A minibinder against a bacterial histidine kinase: residue changes across the interface

The target is a histidine kinase from Cytophagales, and the sequence used here may be one domain of it. Histidine kinases are signalling proteins that use ATP to phosphorylate one of their own histidine residues. The binder is a minibinder of 78 residues. Everything said here about binding, structures and outcomes alike, was computed rather than measured, so whether any of these designs binds is unknown.

Target sequence: MLRDVQEASSRISTLVDNVKTYSHMDRGGDFAPLDAAAGLESTLNIFGYQLRAKNIRLTREYAPNLPQVHGQVSGLNQVWTNLIDNAVDALPPGGSLTLRTRLAPGFVQVCVADDGPGIPADVLPHIFEPFYTTKQAGEGTGLGLDIAQRIVQNHGGRLEVTSGPQGTEFCAWLPVA

Starting binder sequence: MEKKKFKLEYDKEPKLDKEGYYQPKILVYDLNTGEITFVLVESKDREEVIRKRDAVIESMIRRLKNKYPDMELEIVPN

Predicted structure:
Amino acid sequence: MLRDVQEASSRISTLVDNVKTYSHMDRGGDFAPLDAAAGLESTLNIFGYQLRAKNIRLTREYAPNLPQVHGQVSGLNQVWTNLIDNAVDALPPGGSLTLRTRLAPGFVQVCVADDGPGIPADVLPHIFEPFYTTKQAGEGTGLGLDIAQRIVQNHGGRLEVTSGPQGTEFCAWLPVA
Amino acid sequence: MEKKKFKLEYDKEPKLDKEGYYQPKILVYDLNTGEITFVLVESKDREEVIRKRDAVIESMIRRLKNKYPDMELEIVPN
């Protein structure tokens, strides 16, 4: 029991240090308890025109009464922006975008799924590399999957991507506060 | 339901990248559908990143076993 508490405490301290190292890039506020999905709807509003222009069908599958996560509002909003942008870019006209939240043991999952063409198997292991998953040189906005991945890691979580012929789903796993 | 077959590949020996991070990769292949799940973990500390990698592998395996109790799983350290 004491060993488990010490290991958990050490792991939490390491995660906080990783967040501090990343903070100079985010310009965000302090980490605090928050609703992980609170920024999803305001983030979706940014894409309103693109969703209408492509006739994208939007589905919301939000779990009720999710526990809070320990996070930074601006950082998580940047994650949602990157994930939604990639999904909308991948979708053909008339495609489907699904926003999903779930509770898992010790984590809240926030997922962005598209029914687009999927990511080729030889590309998938590289999508989190800097520059590989973002705009061409000189066009960069810092809105790449590498940034989203690092923000989620700095929240003590992980970013999972599942892709195949049926489409792509990105899920951010965020530890419960 | 049909018997599911999975392959889990992972980086056994994490290597430093140009930015001073260890970034081992974990991939799970659904051999029935061609669907692939990918996770990258990272740390500047090699011992920490191995702990993160192993925790994610355990989480992925447990989730697969819960959903597909009779699955076949091949684990491939690279």

The site on the target combines three surfaces. One is a hydrophobic patch formed by Ala121, Leu124, Pro125 and Phe128. The second is a strand running from Arg158 to Gly164. The third is a helix presenting Gln149, Arg150 and Gln153. The site is also charged, with Arg150 and Arg158 positive and Glu129 and Glu160 negative.

In the starting model, the binder's fourth strand lay along the target strand. Binder Ile36 and Phe38 formed backbone-to-backbone hydrogen bonds with target Ser163 and Val161, while their side chains met the hydrophobic patch. Binder Thr37 hydrogen-bonded to target Thr162. Binder Lys25, on the third strand, reached Pro125 and Glu129, and the binder's first helix placed Ser59 and Arg63 near Arg158 and Glu160.

Each variant below carried two mutations and was compared with the reference, meaning the best design up to that point. A variant that outperformed the reference replaced it; otherwise the reference stayed as it was.

The first variant combined Ile36→Met, in the fourth strand, with Lys52→Tyr, in the first helix. It was strongly disfavored by the calculation, and the starting design remained the reference. Ile36 had rested against target Ala121 and Leu124, while Lys52 had only grazed Gln153. The variant gave no binding pose that could be trusted, so its new contacts cannot be read. Methionine is longer and more flexible than isoleucine and may have fitted the patch less well, but the two mutations were not separated.

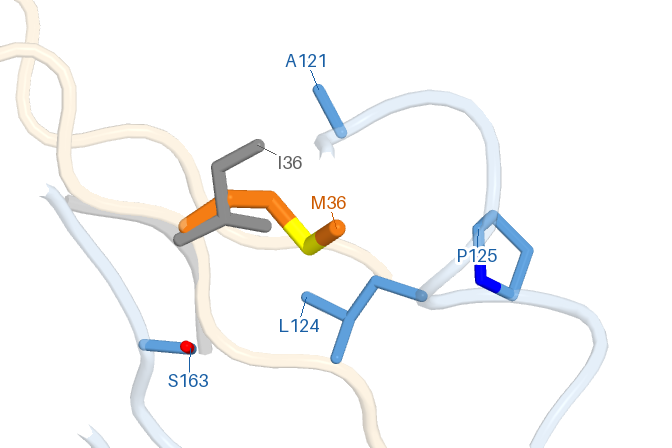
Binder Ile36→Met laid onto the earlier design's pose, with the old side chain in gray, the new one in orange and target Ala121, Leu124, Pro125 and Ser163 in blue. These views use one predicted model apiece and draw its polar contacts as dashes; only those that persist from model to model count as bonds in the text.

Next came Thr37→Leu + Phe38→Tyr, two neighbors in the fourth strand. The result was a large predicted loss, and the reference did not change. Thr37 had hydrogen-bonded to target Thr162, and Phe38 had sat among Leu124, Pro125, Ile127, Phe128 and Val161. Again the model offered no reliable placement. A likely contribution is polarity: leucine's side chain cannot form the hydrogen bond that threonine made, and tyrosine brings a hydroxyl group into hydrophobic surroundings.

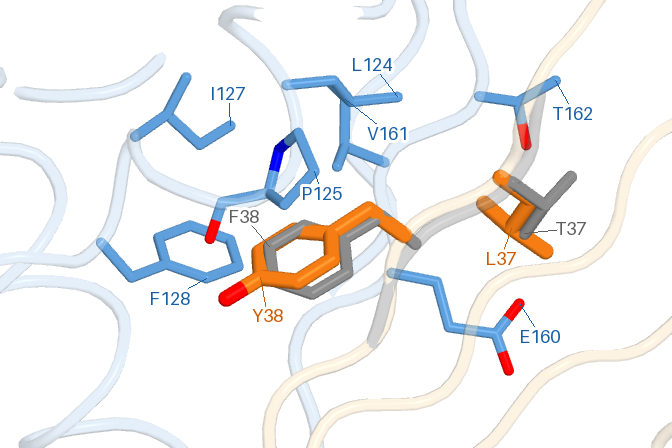
Binder Thr37→Leu and Phe38→Tyr laid onto the earlier design's pose, near target Leu124, Pro125, Phe128, Val161 and Thr162.

The third variant paired Leu27→Met, in the third strand, with Arg51→Tyr, in the first helix. It underperformed the reference in silico by a wide margin and was not carried forward. Leu27 had touched target Pro125, and Arg51 had made no lasting contact with the target. The pose was too uncertain to interpret. Methionine is also hydrophobic, so the known contacts do not explain so large a loss.

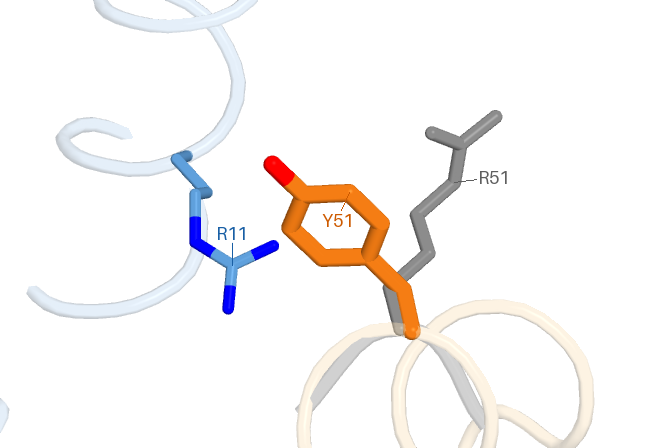
Binder Arg51→Tyr laid onto the earlier design's pose, with target Arg11 drawn.

Lys52→Glu + Ser59→Asp changed two positions in the first helix. This variant was favored by the calculation, a plain gain, and became the new reference. Ser59 had hydrogen-bonded to target Arg158; Asp59 formed a salt bridge with it. Residue 52 made only slight contact with Gln153 before and after. Two contacts disappeared elsewhere, Val39 with Arg158 and the backbone hydrogen bond from Leu40 to Gln153. The negative charge of aspartate opposite an arginine is a reasonable explanation for the gain, although Lys52→Glu may have shared in it.

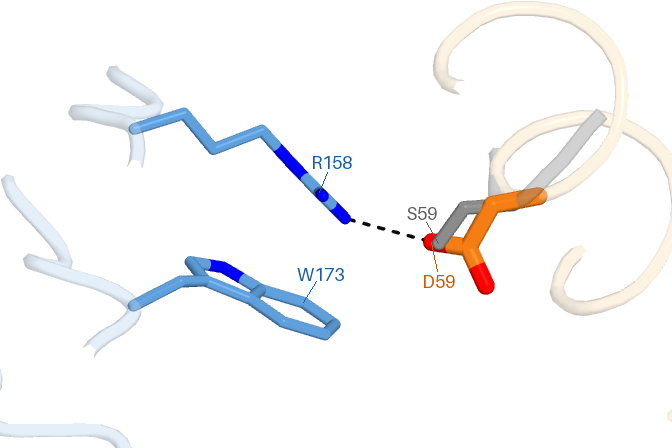
Binder Ser59→Asp beside target Arg158 and Trp173.

With that reference in place, the next variant was Glu19→Gln, in a loop, + Phe38→Val, in the fourth strand. It was expected to hurt binding badly, and the reference was kept. Val38 retained the backbone pairing with target Val161 and still met Leu124 and Phe128, but it lost the side-chain contacts with Pro125 and Val161. Gln19 lost a marginal contact with Arg150. Hydrogen bonds from Lys25 to the backbone of Pro125 and from the backbone of Glu42 to Gln153 also vanished, while Leu27 gained contact with Pro125. Valine is much smaller than phenylalanine and probably filled the hydrophobic patch less completely.

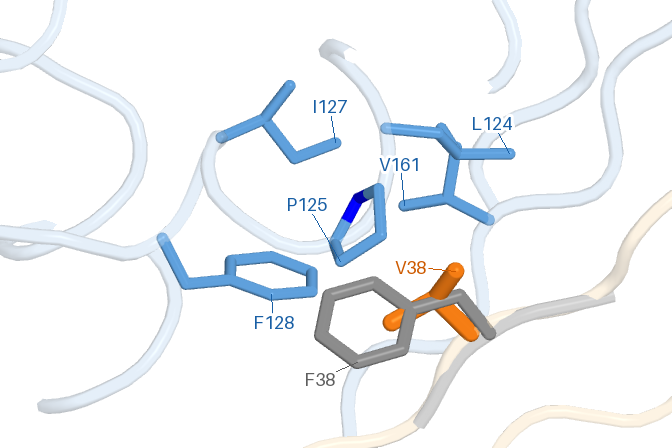
Binder Phe38→Val among target Leu124, Pro125, Ile127, Phe128 and Val161.

Leu40→Ile, near the end of the fourth strand, was then combined with Asp59→Asn in the first helix. The calculation gave a plain predicted loss, so the reference was unchanged. Ile40 kept its contact with target Phe128 and touched Gln149, but the backbone hydrogen bond to Gln149 was gone. Asn59 still hydrogen-bonded to Arg158, without the salt bridge. The loss of asparagine's missing charge is a plausible part of the result, though the change at position 40 cannot be ruled out.

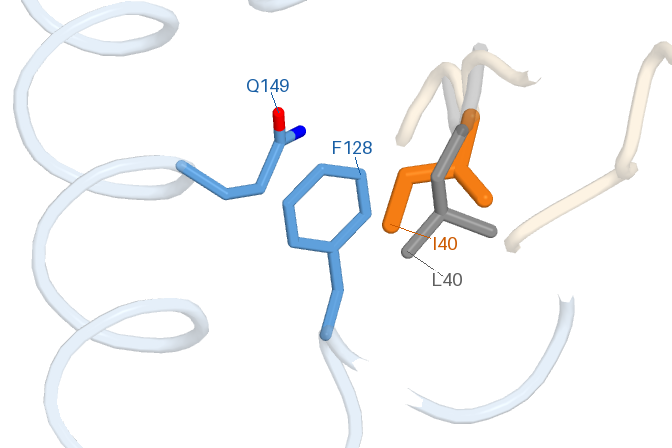
Binder Leu40→Ile near target Phe128 and Gln149.

Lys4→Arg, in a loop, + Glu35→Lys, in the fourth strand, followed. This variant was strongly disfavored in silico and was set aside. Residue 4 had no lasting target contact in either form. Glu35 had rested against target Thr162; in the variant the whole pose shifted, leaving Lys35 only a faint contact with Thr141. Glu42 also lost its contacts with Gln153. Reversing the charge at position 35 may have unsettled the pose.

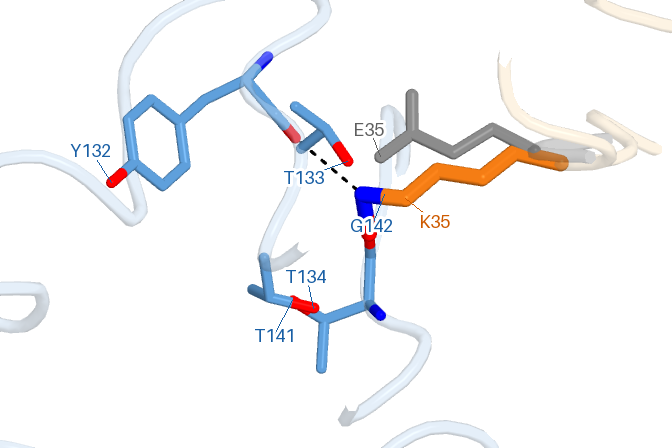
Binder Glu35→Lys with the old binder laid onto the new pose, near target Tyr132, Thr133, Thr134, Thr141 and Gly142.

The following variant joined Glu19→Arg, in the loop, to Arg63→Met, in the first helix. A plain predicted loss resulted, and the reference stood. Arg19 reached target Pro130 but brought its positive charge close to that of Arg150. Met63 kept the contact with Trp173 but gave up the salt bridge that Arg63 had made with Glu160. Less favorable charge pairing is the simplest reading, and the two mutations may each have contributed to it.

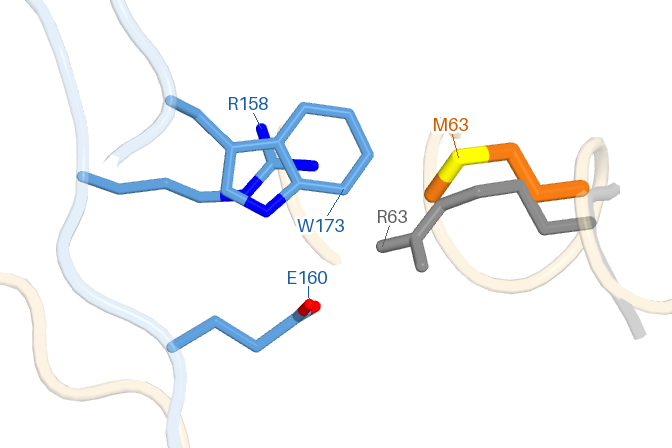
Binder Arg63→Met near target Arg158, Glu160 and Trp173.

Ile36→Tyr + Glu42→Gly altered both halves of the fourth strand. The variant fell far behind the reference in silico and was not adopted. Tyr36 kept the old contacts with target Ala121, Leu124 and Ser163 and even added others, including a hydrogen bond to the backbone of Ile119. Meanwhile Gly42 lost the salt bridge with Arg150, Lys25 lost its contacts with Pro125, and Phe38 no longer met Pro125. More contacts at one residue did not mean a better interface. Tyrosine's bulk may have disturbed its neighbors, but the glycine mutation came with it.

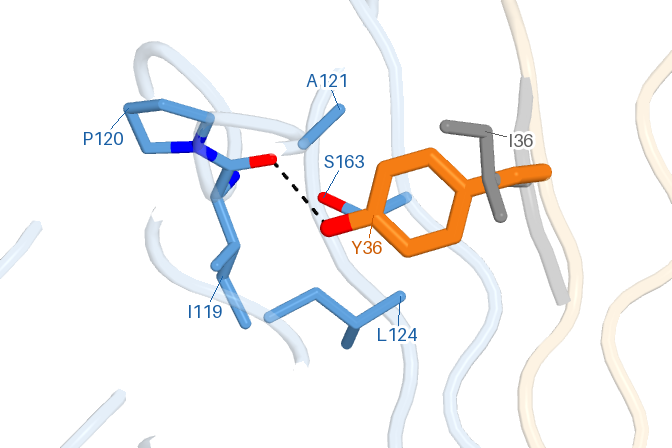
Binder Ile36→Tyr near target Ile119, Pro120, Ala121, Leu124 and Ser163.

Glu35→Leu + Ile36→Val placed two mutations side by side in the fourth strand. The outcome was a large predicted loss, with the reference retained. Glu35 had lain against target Thr162 and Ile36 against Ala121 and Leu124, but the variant yielded no dependable pose. Valine is slightly smaller than isoleucine and may have left the patch less well filled; the effect of leucine cannot be told apart from it.

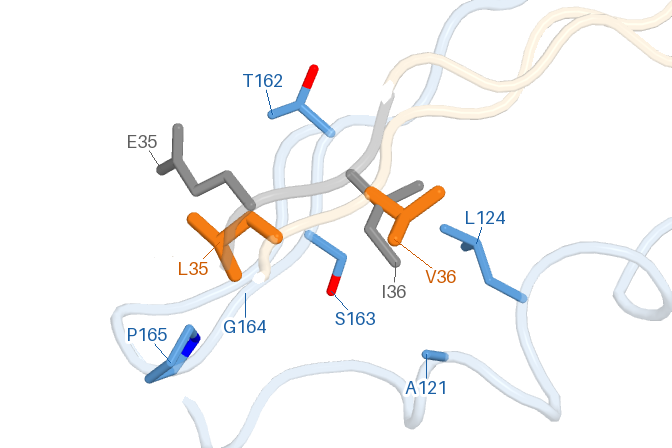
Binder Glu35→Leu and Ile36→Val laid onto the earlier design's pose, near target Ala121, Leu124, Thr162 and Ser163.

Glu42→Tyr, at the end of the fourth strand, was tried with Met60→Asn in the first helix. It was disfavored by the calculation, by a plain margin, and the reference remained. Tyr42 lay against target Arg150 and Gln153 but could not form the salt bridge that Glu42 had made with Arg150, and Tyr21 lost its own contact with Arg150. Residue 60 had only a marginal contact with Glu160 in either form. The contacts do not show which of these changes mattered most.

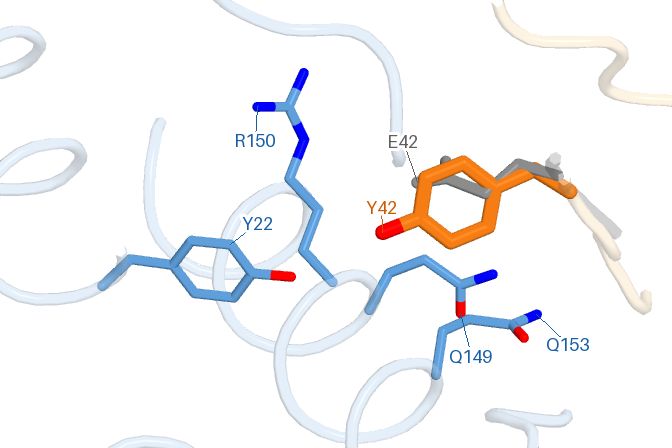
Binder Glu42→Tyr near target Tyr22, Gln149, Arg150 and Gln153.

The next pair was Thr37→Ile, in the fourth strand, + Asp59→Glu, in the first helix. This variant was expected to hurt severely, and the reference was not replaced. No pose could be relied on. Glutamate keeps the negative charge that faced target Arg158, whereas isoleucine's side chain cannot form the hydrogen bond that Thr37 made to Thr162. That points toward position 37, without excluding a cost from the longer acid at position 59.

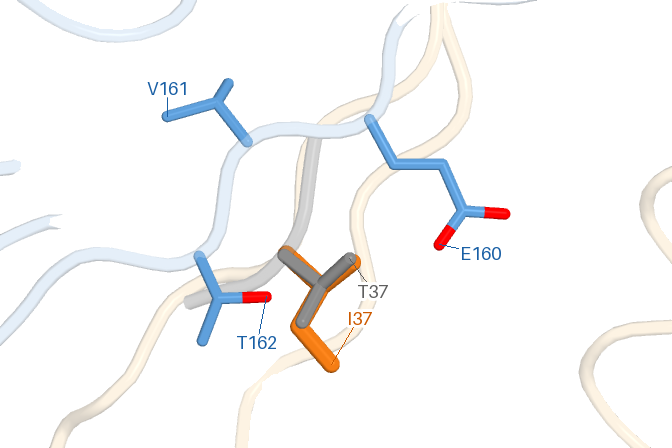
Binder Thr37→Ile laid onto the earlier design's pose, near target Glu160, Val161 and Thr162.

Glu35→Leu returned, this time with Phe38→Ile. The pair underperformed the reference by a wide margin in silico, and nothing was carried forward. Once more the modelled placement was not dependable. Phe38 had met target Leu124, Pro125, Phe128 and Val161; isoleucine is hydrophobic too, but it is smaller and lacks the aromatic ring, which may have weakened the fit.

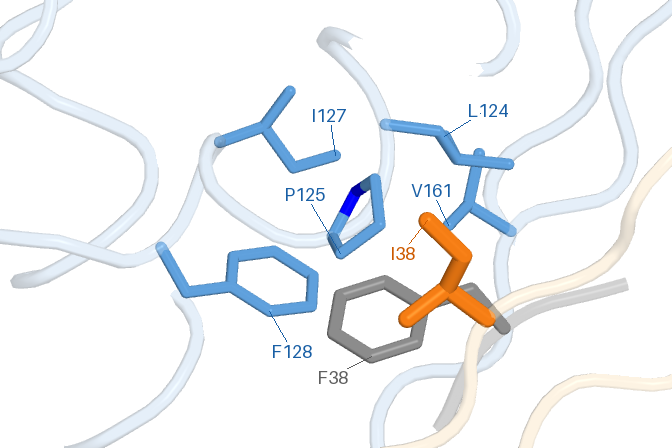
Binder Phe38→Ile laid onto the earlier design's pose, near target Leu124, Pro125, Ile127, Phe128 and Val161.

Lys25→Leu, in the third strand, + Ile36→Thr, in the fourth, came next. The calculation strongly disfavored them, and the reference held. Thr36 preserved every listed contact of Ile36, including the backbone pairing with target Ser163. Leu25 still touched Pro125 but lost the hydrogen bond that the lysine side chain had made to its backbone. Leu27 gained contact with Pro125. Losing lysine's polar group is one plausible cause, though a more polar residue at position 36 could also have hurt.

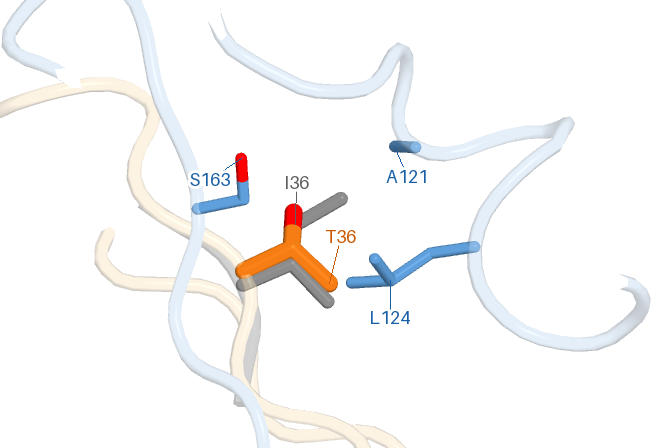
Binder Ile36→Thr near target Ala121, Leu124 and Ser163.

Lys12→Arg, in a loop, was combined with Pro24→Ala in the third strand. The variant outperformed the reference in silico, a plain gain, and took its place. Neither position had a lasting target contact before or after. The only listed difference was a closer contact between Glu42 and target Arg150. The contacts therefore do not explain the improvement, nor do they show which mutation was responsible.

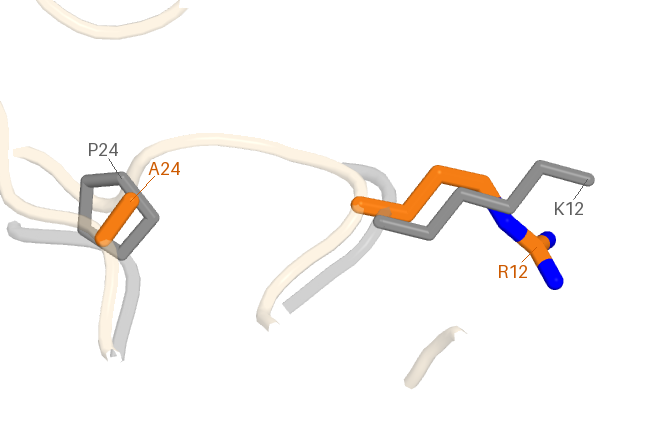
Binder Lys12→Arg and Pro24→Ala, with no target residue close enough to be drawn.

Against this new reference, Lys25→Arg, in the third strand, was paired with Glu35→Lys in the fourth. A large predicted loss followed, and the reference was kept. Arg25 retained the hydrogen bond to the backbone of target Pro125 and the salt bridge with Glu129, losing only its packing against Pro125. Lys35 still met Thr162 but lost the hydrogen bond that Glu35 had made to Gln166, and the pose shifted. The reversed charge at position 35 is the likelier source of trouble, though this pair does not prove it.

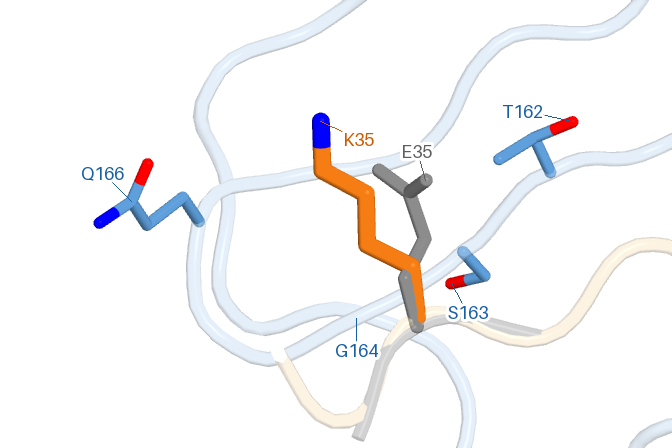
Binder Glu35→Lys near target Thr162, Ser163, Gly164 and Gln166.

Leu40→Met + Glu42→Ile changed two residues near the end of the fourth strand. The modelled interaction was about as strong as before, and the reference was left in place. Met40 kept its contact with target Phe128 and the backbone hydrogen bond to Gln149, but no longer rested against Gln149. Ile42 lost the salt bridge with Arg150, yet still touched that residue and gained contacts with Gln153, including a backbone hydrogen bond. These gains may have offset the lost charge pairing.

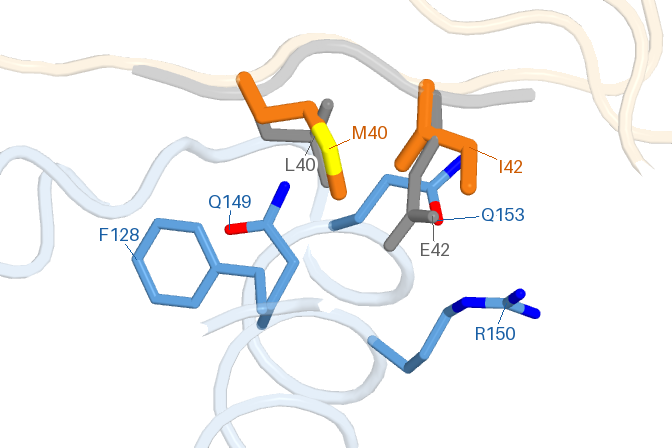
Binder Leu40→Met and Glu42→Ile near target Phe128, Gln149, Arg150 and Gln153.

The last variant carried Glu35→Ile + Glu42→Ala, both in the fourth strand. The calculation found essentially no change, so the reference was retained. Ile35 exchanged its hydrogen bond with target Gln166 for simple contact and left Thr162. Ala42 lost the salt bridge with Arg150 but gained a backbone hydrogen bond to Gln153, and Phe38 lost its side-chain contact with Val161. Neither glutamate seemed indispensable here, although a cost from one mutation could have hidden a benefit from the other.

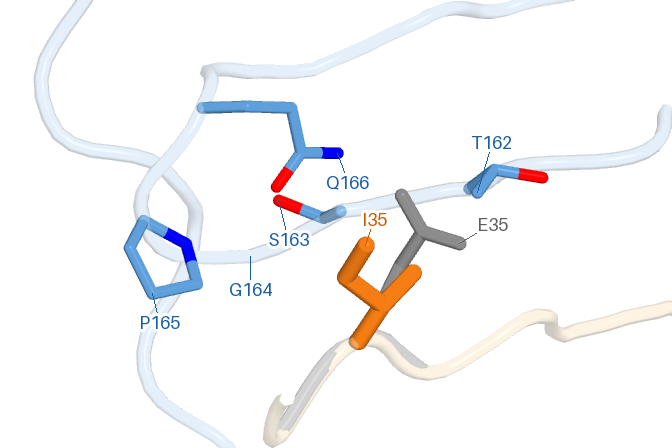
Binder Glu35→Ile near target Thr162, Ser163, Gly164, Pro165 and Gln166.

The overall best design was therefore the reference that carried Lys12→Arg, Pro24→Ala, Lys52→Glu and Ser59→Asp. It was predicted to be far better than the starting design, with a confidently modelled interface.

Final binder sequence: MEKKKFKLEYDREPKLDKEGYYQAKILVYDLNTGEITFVLVESKDREEVIRERDAVIEDMIRRLKNKYPDMELEIVPN

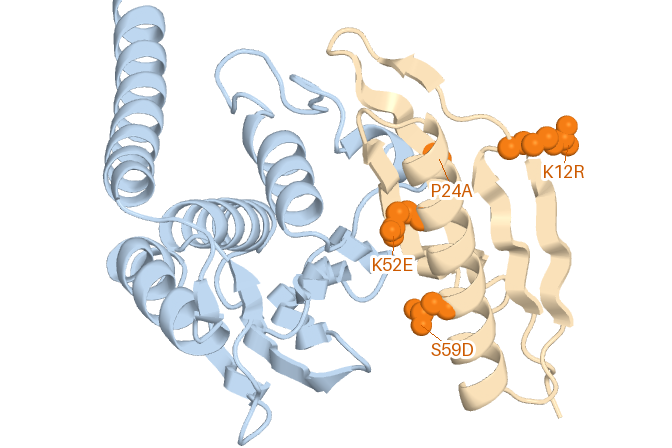
The whole final complex, with the target in pale blue, the binder in pale orange and the side chains that differ from the start shown as orange spheres.

Taken together, the predictions favor a binder whose fourth strand pairs with the target strand and presents a hydrophobic face to Ala121, Leu124, Pro125 and Phe128. Position 38 calls for phenylalanine: tyrosine, valine and isoleucine all accompanied large losses. Position 36 favors isoleucine, since methionine, tyrosine, valine and threonine fared equally badly. Between them, threonine at 37 is best kept for its hydrogen bond to Thr162, as leucine and isoleucine both appeared in strongly disfavored variants. Each of these mutations had a partner, so the lessons rest on repetition rather than isolation.

Around this core, charge should complement the target. Aspartate at 59 suits Arg158, while asparagine and glutamate there came with losses. Arginine at 63 can pair with Glu160, and a negative residue at 19 suits Arg150 better than a positive one. Lysine at 35 is best avoided, having twice accompanied a shifted pose and a large loss. Lysine at 25 remains a sensible choice, though its replacements were never tested alone.

Other positions look more forgiving. Position 42 accepted isoleucine or alanine without a clear change, but glycine and tyrosine appeared in weaker variants. Position 40 accepted methionine, whereas isoleucine came with a loss. Finally, the gain from the mutations at 12 and 24 is a reminder that residues away from the interface can matter even when the contacts do not say why.